The target is a DUF1272 domain-containing protein from Pseudomonadota.

Target sequence: MLEMRTSCEHCAKALPMGSEEAVICSYECTFCTECAAGPLQGQCPNCRGELVRRPRRVPKDAVD

Starting nanobody, numbered sequentially along the chain: QVQLQESGGGLVQPGGSLRLSCAASGTTDHLFRMGWYRQAPGKERELVASIYLIGMPVYAESVEGRFTISRDNVKNTLYLQMNSLKPEDTAMYYCRDFRHDSWGQGTQVTVSS

The two are predicted to dock like this:
Amino acid sequence: MLEMRTSCEHCAKALPMGSEEAVICSYECTFCTECAAGPLQGQCPNCRGELVRRPRRVPKDAVD
Amino acid sequence: QVQLQESGGGLVQPGGSLRLSCAASGTTDHLFRMGWYRQAPGKERELVASIYLIGMPVYAESVEGRFTISRDNVKNTLYLQMNSLKPEDTAMYYCRDFRHDSWGQGTQVTVSS
């Protein structure tokens, strides 16, 4: 299951599951778009891999 | 589970140096960002320095230029080289694994003449 970390691992900005501002690497390290564009320069500082937009979690009661 | 063990603290004169170590054991295959915190008596615990798996150290302003964080990813060990120590650096120093929110027991650093 995709791990939905709720804060940026660089600046601690809140990233709730519905946020449009979360990006992840393939190990699910989670950052905000501001950190990804600024200090991280588009690259995960743990694996050097790409940072891609995290899908927003759709609540199960909203899919009924 | 990750277990963290700090060492290298002690008593040192102002202007002196110490090197702290933090050995990680247990499930260490996802030790990404790690860091050092410190807590002086009556104060809140504060971040001193952190480093990601492939580098990119970040320092608190109060220690920049004097402290150097580094890591050995083969030994799973985090280091803090502390130079030009001041009485204000006196605190309990803690190692943290950010991914698992794991902490060591701390090592005391005391800087006094």
């Amino acid at each position: 299951m995709l791990e939905m970390r709720t804060s940026c691992e660089h600046c601690a900005k809140a990233l709730p599951m519905g946020s449009e501002e979360a990006v992840i690497c393939s190990y699910e390290c989670t950052f905000c778009t501001e950190c990804a564009a600024g200090p991280l320069q588009g690259q995960c500082p743990n694996c050097r891999g790409e940072l891609v937009r995290r899908p927003r979690r759709v609540p199960k009661d909203a899919v009924d | 589970q990750v277990q963290l063990q700090e060492s290298g603290g002690g008593l040192v004169q102002p202007g002196g140096s110490l090197r702290l170590s933090c050995a990680a054991s247990g499930t260490t295959d996802h030790l990404f960002r790690m860091g050092w915190y410190r807590q002086a008596p009556g104060k809140e615990r504060e971040l001193v320095a952190s480093i990601y798996l492939i580098g990119m150290p970040v320092y608190a302003e109060s220690v920049e230029g004097r402290f150097t964080i580094s890591r050995d990813n083969v030994k799973n060990t985090l280091y803090l080289q502390m130079n030009s120590l001041k009485p204000e650096d006196t605190a309990m120093y803690y190692c943290r694994d950010f991914r698992h929110d794991s902490w060591g027991q701390g090592t005391q650093v005391t800087v006094s003449s």

All structures and effects on binding described here are estimates from structure prediction, and none has been measured.

The first variant carries p.His100Arg in the binder's CDR3, where histidine makes no stable contact with the target. Predicted affinity is essentially unchanged, and the starting design remains the parent sequence. Arginine also finds no steady partner, which may explain why the longer, positively charged side chain makes so little difference.

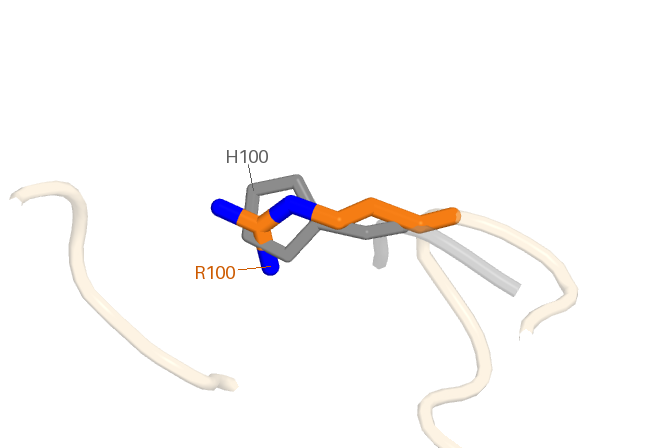
The binder's p.His100Arg is shown with the old side chain in gray and the new in orange; target residues, blue in the close-ups, are too distant to appear here. In every panel, a dashed line is a polar contact in that particular model; the description keeps to bonds found in a majority of the models.

The double mutation p.Tyr52Phe/p.Leu53Thr lies in CDR2. The binder's Tyr52 hydrogen bonds to target His10 and packs against His10, Pro45 and Asn46, while Leu53 rests on target Asn46 and bonds to it through its backbone. The result is a predicted gain, and both mutations enter the parent sequence. Phe52 gives up the hydrogen bond but extends its packing to target Glu9 and Phe31, and Thr53 adds a side-chain hydrogen bond to Asn46. Either better seating of a nonpolar ring or the added polar contact could be responsible.

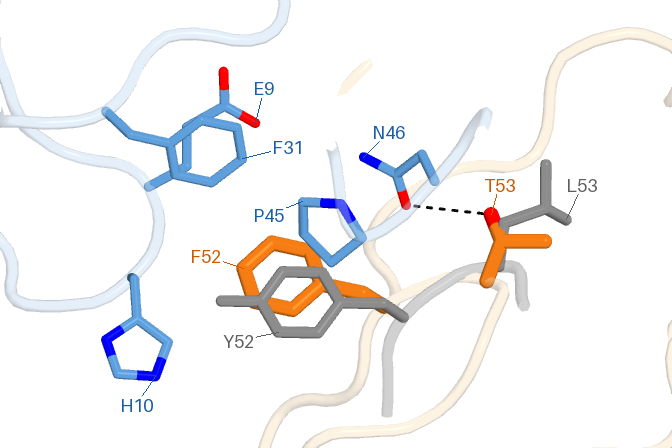
The mutations p.Tyr52Phe/p.Leu53Thr are shown with target Glu9, His10, Phe31, Pro45 and Asn46.

With p.Phe52Tyr, a hydroxyl returns to the ring that lies against target Glu9, His10, Phe31, Pro45 and Asn46. This is expected to reduce affinity, and the parent keeps phenylalanine. Tyrosine hydrogen bonds to His10 and the Glu9 backbone but no longer packs on Glu9 or Phe31, and binder Met56 loses target Pro39. The new bonds probably fail to repay the cost of removing the hydroxyl from water and accommodating it here.

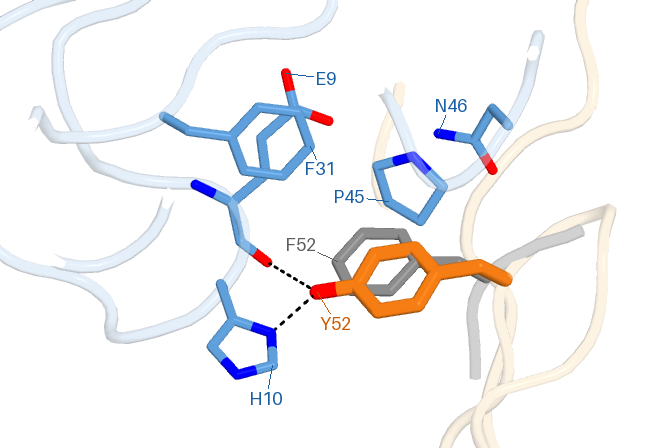
The reversion p.Phe52Tyr is shown among target Glu9, His10, Phe31, Pro45 and Asn46.

In p.Val58Thr/p.Arg99Pro, the CDR2 valine only grazes target His10, whereas the CDR3 arginine hydrogen bonds to the backbone of target Tyr27 and lies against target Arg5, despite their like charges. A large predicted loss follows, and the variant is discarded. Thr58 remains peripheral, and Pro99 has no stable target contact. Proline cannot donate a hydrogen bond and constrains the loop, making it the likelier cause, although the two mutations are not separated.

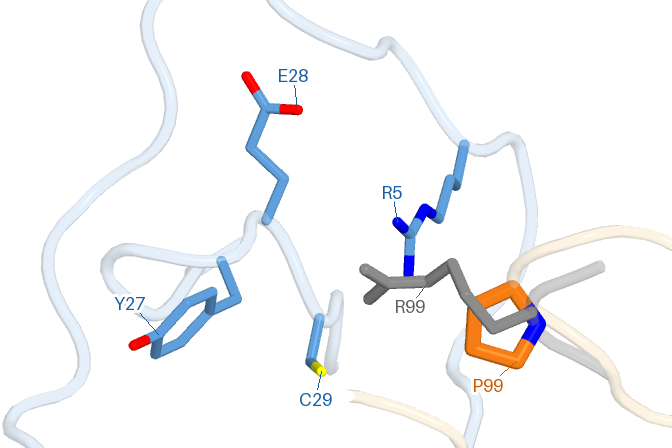
The p.Arg99Pro mutation is shown beside target Arg5, Tyr27, Glu28 and Cys29.

The variant p.Thr53Met/p.Arg99Tyr replaces the binder threonine that hydrogen bonds to target Asn46 and the arginine that contacts target Arg5 and Tyr27. It is a poorer predicted binder and is not retained. Met53 keeps the backbone bond and packing but lacks the side-chain bond. Tyr99 packs against Arg5 and Tyr27 and still bonds to the Tyr27 backbone. Removing the like-charge pairing is thus insufficient to improve this combination, and either mutation may carry the cost.

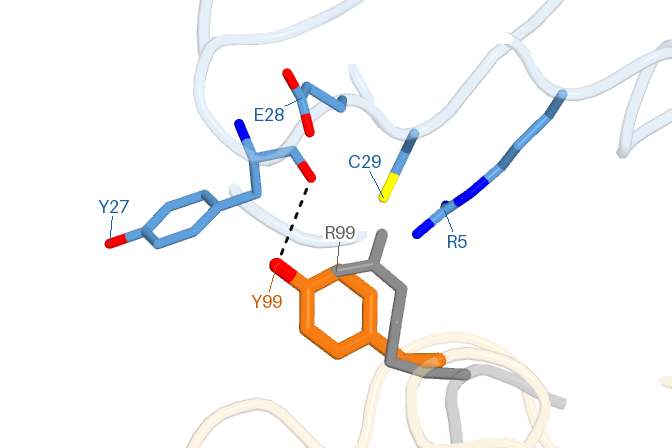
The p.Arg99Tyr mutation is shown with target Arg5, Tyr27, Glu28 and Cys29.

Next, p.Met56Val/p.Arg99Phe alters the CDR2 methionine lying on the target's helical Pro39 and Leu40, together with the arginine beside target Arg5 and Tyr27. Predicted affinity decreases sharply, so the parent stands. Val56 makes no steady contact, presumably because it is too short, and Phe99 packs on Tyr27 without a hydrogen bond. Binder Arg33 also exchanges its bond to the target Glu9 backbone for packing alone. Any of these changes could contribute.

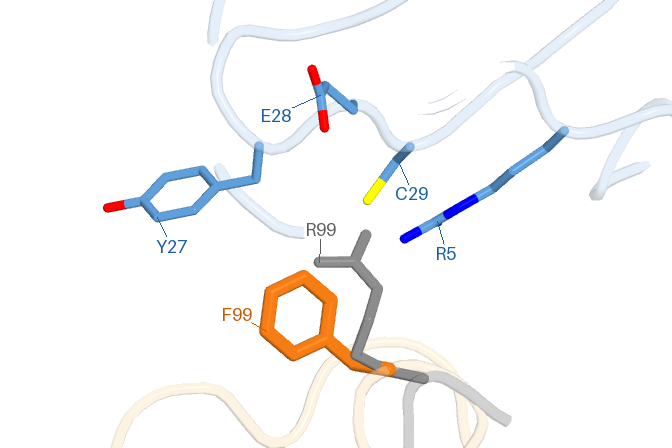
The p.Arg99Phe mutation is shown near target Arg5, Tyr27, Glu28 and Cys29.

The pair p.Arg33Ser/p.Phe52Arg changes the CDR1 arginine that bonds to the target Glu9 backbone and the CDR2 ring that packs between the target's His10 and Pro45 loops. The predicted effect is strongly negative, and neither mutation is kept. The complex cannot be modelled with confidence, so no new contacts can be assigned. Shortening one side chain while placing a charge at an aromatic packing site plausibly disrupts the interface.

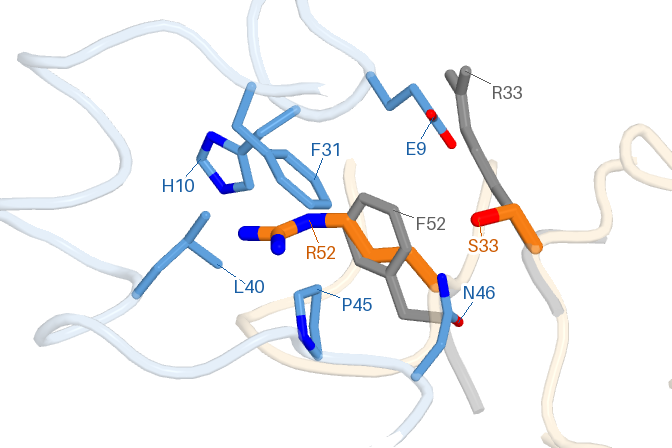
The p.Arg33Ser/p.Phe52Arg variant is overlaid on the parent's pose, with target Glu9, His10, Phe31, Leu40, Pro45 and Asn46.

The mutation p.Ile54Leu affects a CDR2 residue that forms a backbone-to-backbone hydrogen bond with target Pro45 and packs against Pro45 and Arg48. It is expected to enhance affinity and joins the parent sequence. Leucine preserves these contacts and also reaches target Asn46. Elsewhere, binder Arg33 gains packing on target Glu9, while Met56 leaves target Pro39. Because the two side chains are isomers, shape is the likely explanation: branching farther from the backbone seems to suit this target loop.

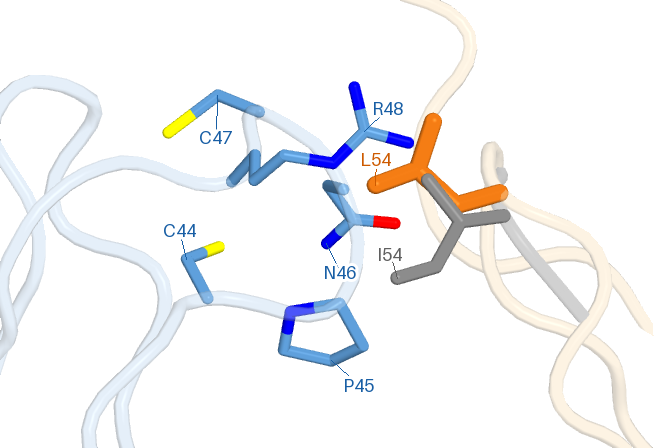
The p.Ile54Leu mutation is shown against the target loop from Cys44 to Arg48.

In p.Leu54Tyr/p.Arg99Tyr, aromatic rings replace the leucine on target Pro45, Asn46 and Arg48 and the arginine at target Arg5 and Tyr27. This is a much poorer predicted binder and is set aside. Tyr54 keeps the same partners, while Tyr99 packs on Arg5 and Tyr27 without bonding to the Tyr27 backbone. Binder Arg33 gains a backbone bond to target Asn46, and Met56 regains target Pro39. The missing Tyr27 bond or the bulk at position 54 may matter, but the contacts do not readily explain so large an effect.

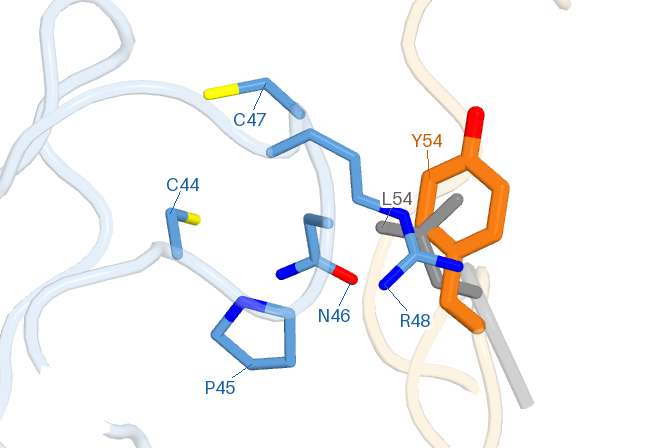
The p.Leu54Tyr mutation is shown with target Cys44, Pro45, Asn46, Cys47 and Arg48.

The combination p.Phe52Tyr/p.Thr53Arg modifies the ring packed around target Glu9 and His10 and the threonine bonded to target Asn46. The outcome is a predicted loss, leaving the parent unchanged. Tyr52 bonds to His10 and the Glu9 backbone and this time retains target Phe31, but both it and binder Arg33 lose their packing on Glu9. Arg53 keeps the backbone bond and packing at Asn46 without the side-chain bond, and binder Leu54 gains target Cys47. The result resembles that of tyrosine alone, suggesting that the hydroxyl is again unfavorable.

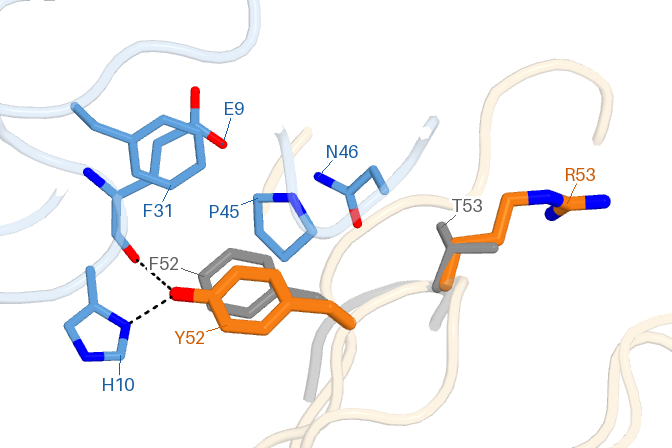
The mutations p.Phe52Tyr/p.Thr53Arg are shown with target Glu9, His10, Phe31, Pro45 and Asn46.

Charged residues replace two binder rings in p.Phe32Arg/p.Phe52Glu. Phe32, in CDR1, packs against target Tyr27, Cys29 and Asn46, and Phe52 against Glu9, His10, Phe31, Pro45 and Asn46. Predicted affinity decreases greatly, and both phenylalanines stay. Arg32 forms salt bridges with target Glu3 and Glu9 and bonds to the Tyr27 backbone, a bond that binder Arg99 loses, but it also approaches the like-charged target Arg5. Glu52 bonds to His10 and packs only on Pro45. The new polar contacts apparently cannot compensate for lost aromatic packing and the desolvation of charged groups.

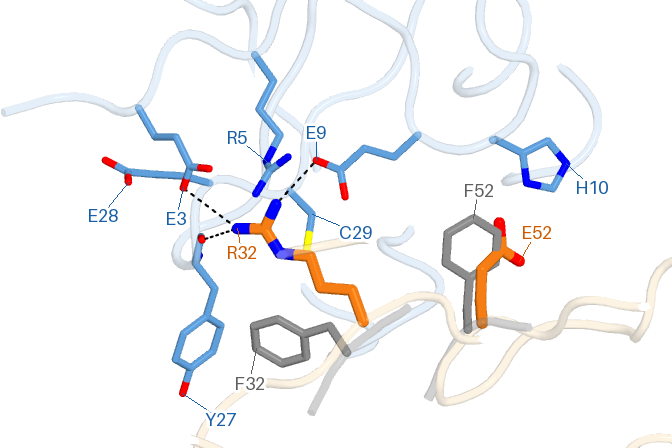
The mutations p.Phe32Arg/p.Phe52Glu are shown with target Glu3, Arg5, Glu9, His10, Tyr27, Glu28 and Cys29.

On its own, p.Thr53Arg replaces a binder residue that packs on target Asn46 and bonds to it through both backbone and side chain. The predicted effect is neutral, and the parent retains threonine. Arginine preserves the packing and the backbone bond, so the side-chain bond appears dispensable. This also points to Tyr52 as the main liability in the earlier pairing with Arg53.

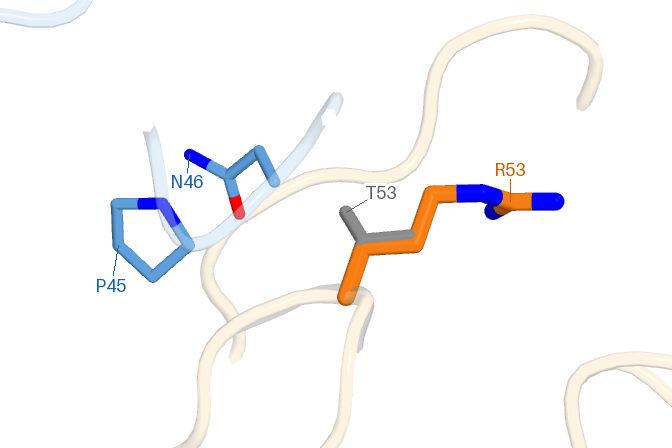
The p.Thr53Arg mutation is shown beside target Pro45 and Asn46.

The variant p.Phe52Tyr/p.Thr53Ile again changes the ring at target Glu9, His10 and Phe31 and its neighbor on target Asn46. It is expected to reduce affinity substantially and is dropped. Tyr52 bonds to His10 but loses packing on Glu9 and Phe31, while Ile53 keeps only packing and the backbone bond at Asn46. Among other shifts, binder His30 and Arg33 lose their packing on target Tyr27 and Glu9, respectively. A bulky residue branched close to the backbone may compound the cost of tyrosine, although isoleucine is not tested alone.

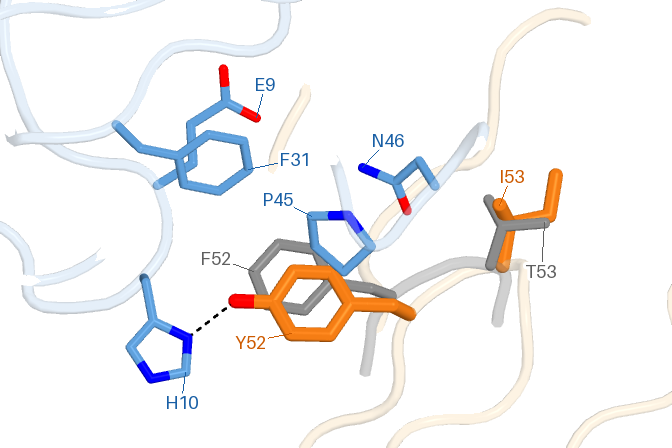
The mutations p.Phe52Tyr/p.Thr53Ile are shown among target Glu9, His10, Phe31, Pro45 and Asn46.

In p.His30Asn/p.Val58Phe, the CDR1 histidine rests on target Tyr27 and the CDR2 valine just brushes target His10. Predicted affinity hardly changes, and the parent is kept. Asn30 makes only glancing contact with Tyr27, Phe58 has no stable partner, and binder Arg33 loses its packing on target Glu9. Both mutated positions probably lie at the margin of the interface.

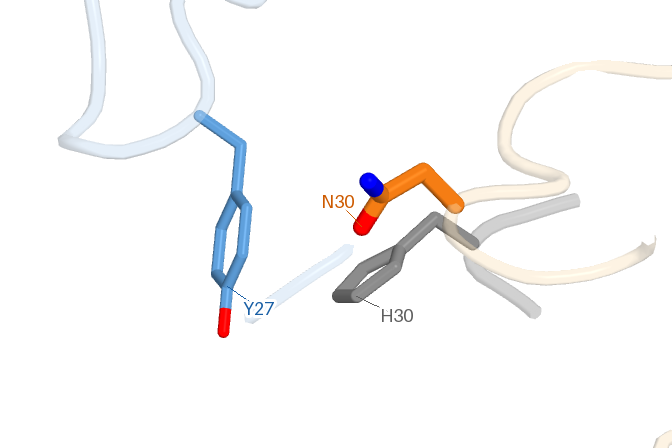
The p.His30Asn mutation is shown next to target Tyr27.

The pair p.Thr53Arg/p.His100Arg combines a change at the threonine bonded to target Asn46 with one at the CDR3 histidine, which lacks a steady target contact. The variant is a better predicted binder and becomes the parent sequence. Arg53 keeps the backbone bond and packing at Asn46, Arg100 has no stable partner, and binder His30 loses target Tyr27. These contacts do not explain the gain. Each mutation was neutral alone, though p.His100Arg was tested in the starting design, so neither can be credited individually.

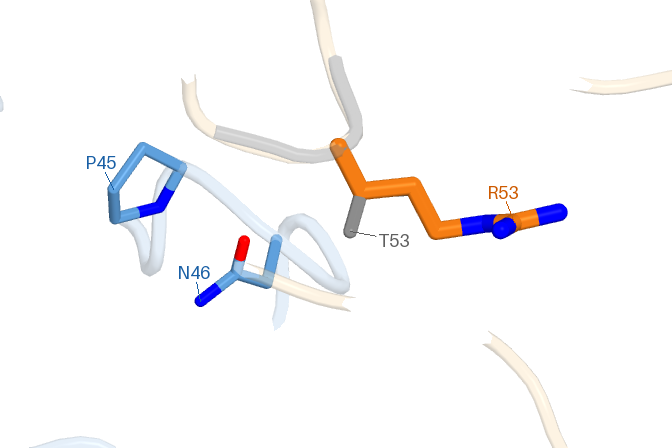
The p.Thr53Arg mutation of this pair is shown with target Pro45 and Asn46.

Within CDR1, p.Phe32Tyr/p.Arg33Leu alters the ring on target Tyr27, Cys29 and Asn46 and the arginine that packs on target Glu9 and bonds to its backbone. The predicted loss is large, and the mutations are not adopted. Tyr32 retains the ring's partners and binder Met56 regains target Pro39, but Leu33 only skims Glu9 and Asn46. Leucine's shorter, nonpolar side chain is the more likely cause, though a cost from the added hydroxyl cannot be excluded.

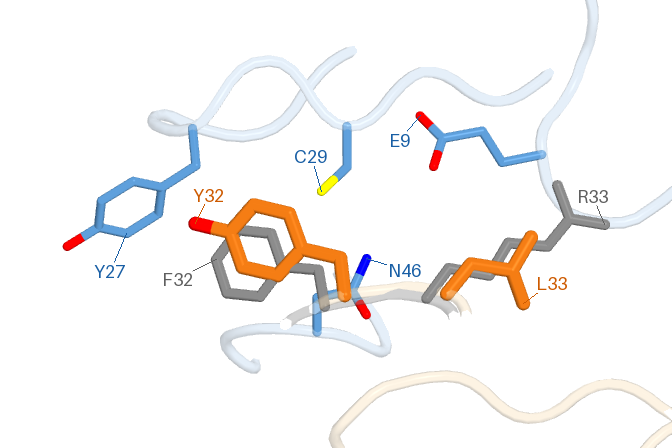
The mutations p.Phe32Tyr/p.Arg33Leu are shown with target Glu9, Tyr27, Cys29 and Asn46.

The single mutation p.Arg33Tyr places an aromatic ring where the binder's arginine lies against target Glu9 and bonds to its backbone. The predicted effect is strongly negative, and arginine is retained. Tyr33 makes only marginal contact with target Glu9 and Asn46, and binder His30 returns to target Tyr27. As with leucine, the Glu9 bond disappears, suggesting that this site needs the reach and hydrogen-bond donors of arginine.

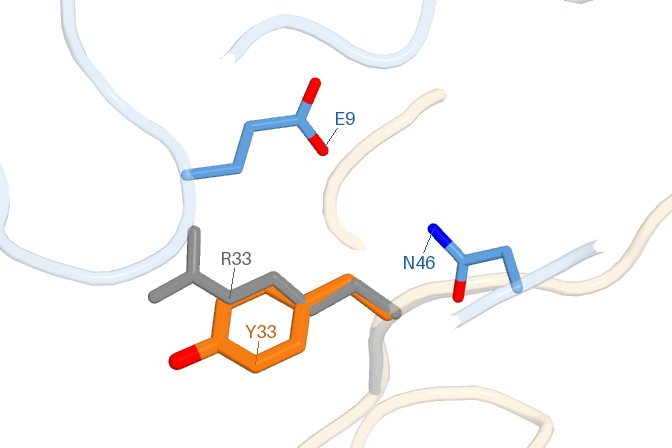
The p.Arg33Tyr mutation is shown near target Glu9 and Asn46.

The best design overall carries p.Tyr52Phe/p.Leu53Arg/p.Ile54Leu/p.His100Arg relative to the start. It shows a large predicted gain over the starting nanobody, and its interface is modelled with confidence.

Final sequence: QVQLQESGGGLVQPGGSLRLSCAASGTTDHLFRMGWYRQAPGKERELVASIFRLGMPVYAESVEGRFTISRDNVKNTLYLQMNSLKPEDTAMYYCRDFRRDSWGQGTQVTVSS

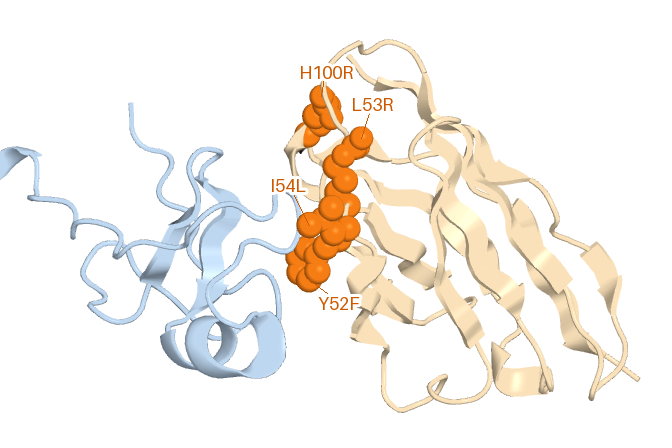
The final complex is shown with the target in pale blue, the binder in pale orange and the side chains that differ from the start as orange spheres.

For this target, the predictions favor a binder whose CDR2 follows the loop from Pro45 to Arg48. Binder position 52 is best served by phenylalanine, packed against target Glu9, His10, Phe31, Pro45 and Asn46, and position 54 by leucine. Positions 53 and 54 supply backbone hydrogen bonds to target Asn46 and Pro45. The side chain at 53 can be threonine or arginine, with arginine favored when paired with Arg100, for reasons the contacts leave unclear.

Around this core, the predictions favor binder Arg33 for its bond to the target Glu9 backbone. They also support keeping the Phe32 ring on target Tyr27, Cys29 and Asn46, the long Met56 on target Leu40, and Arg99 at the target Tyr27 backbone despite the nearby Arg5, although these three are changed only in combinations. Binder positions 30 and 58 appear tolerant. The changes to avoid are a hydroxyl or charge at position 52, replacement of Arg33, and trading established packing for additional hydrogen bonds or salt bridges.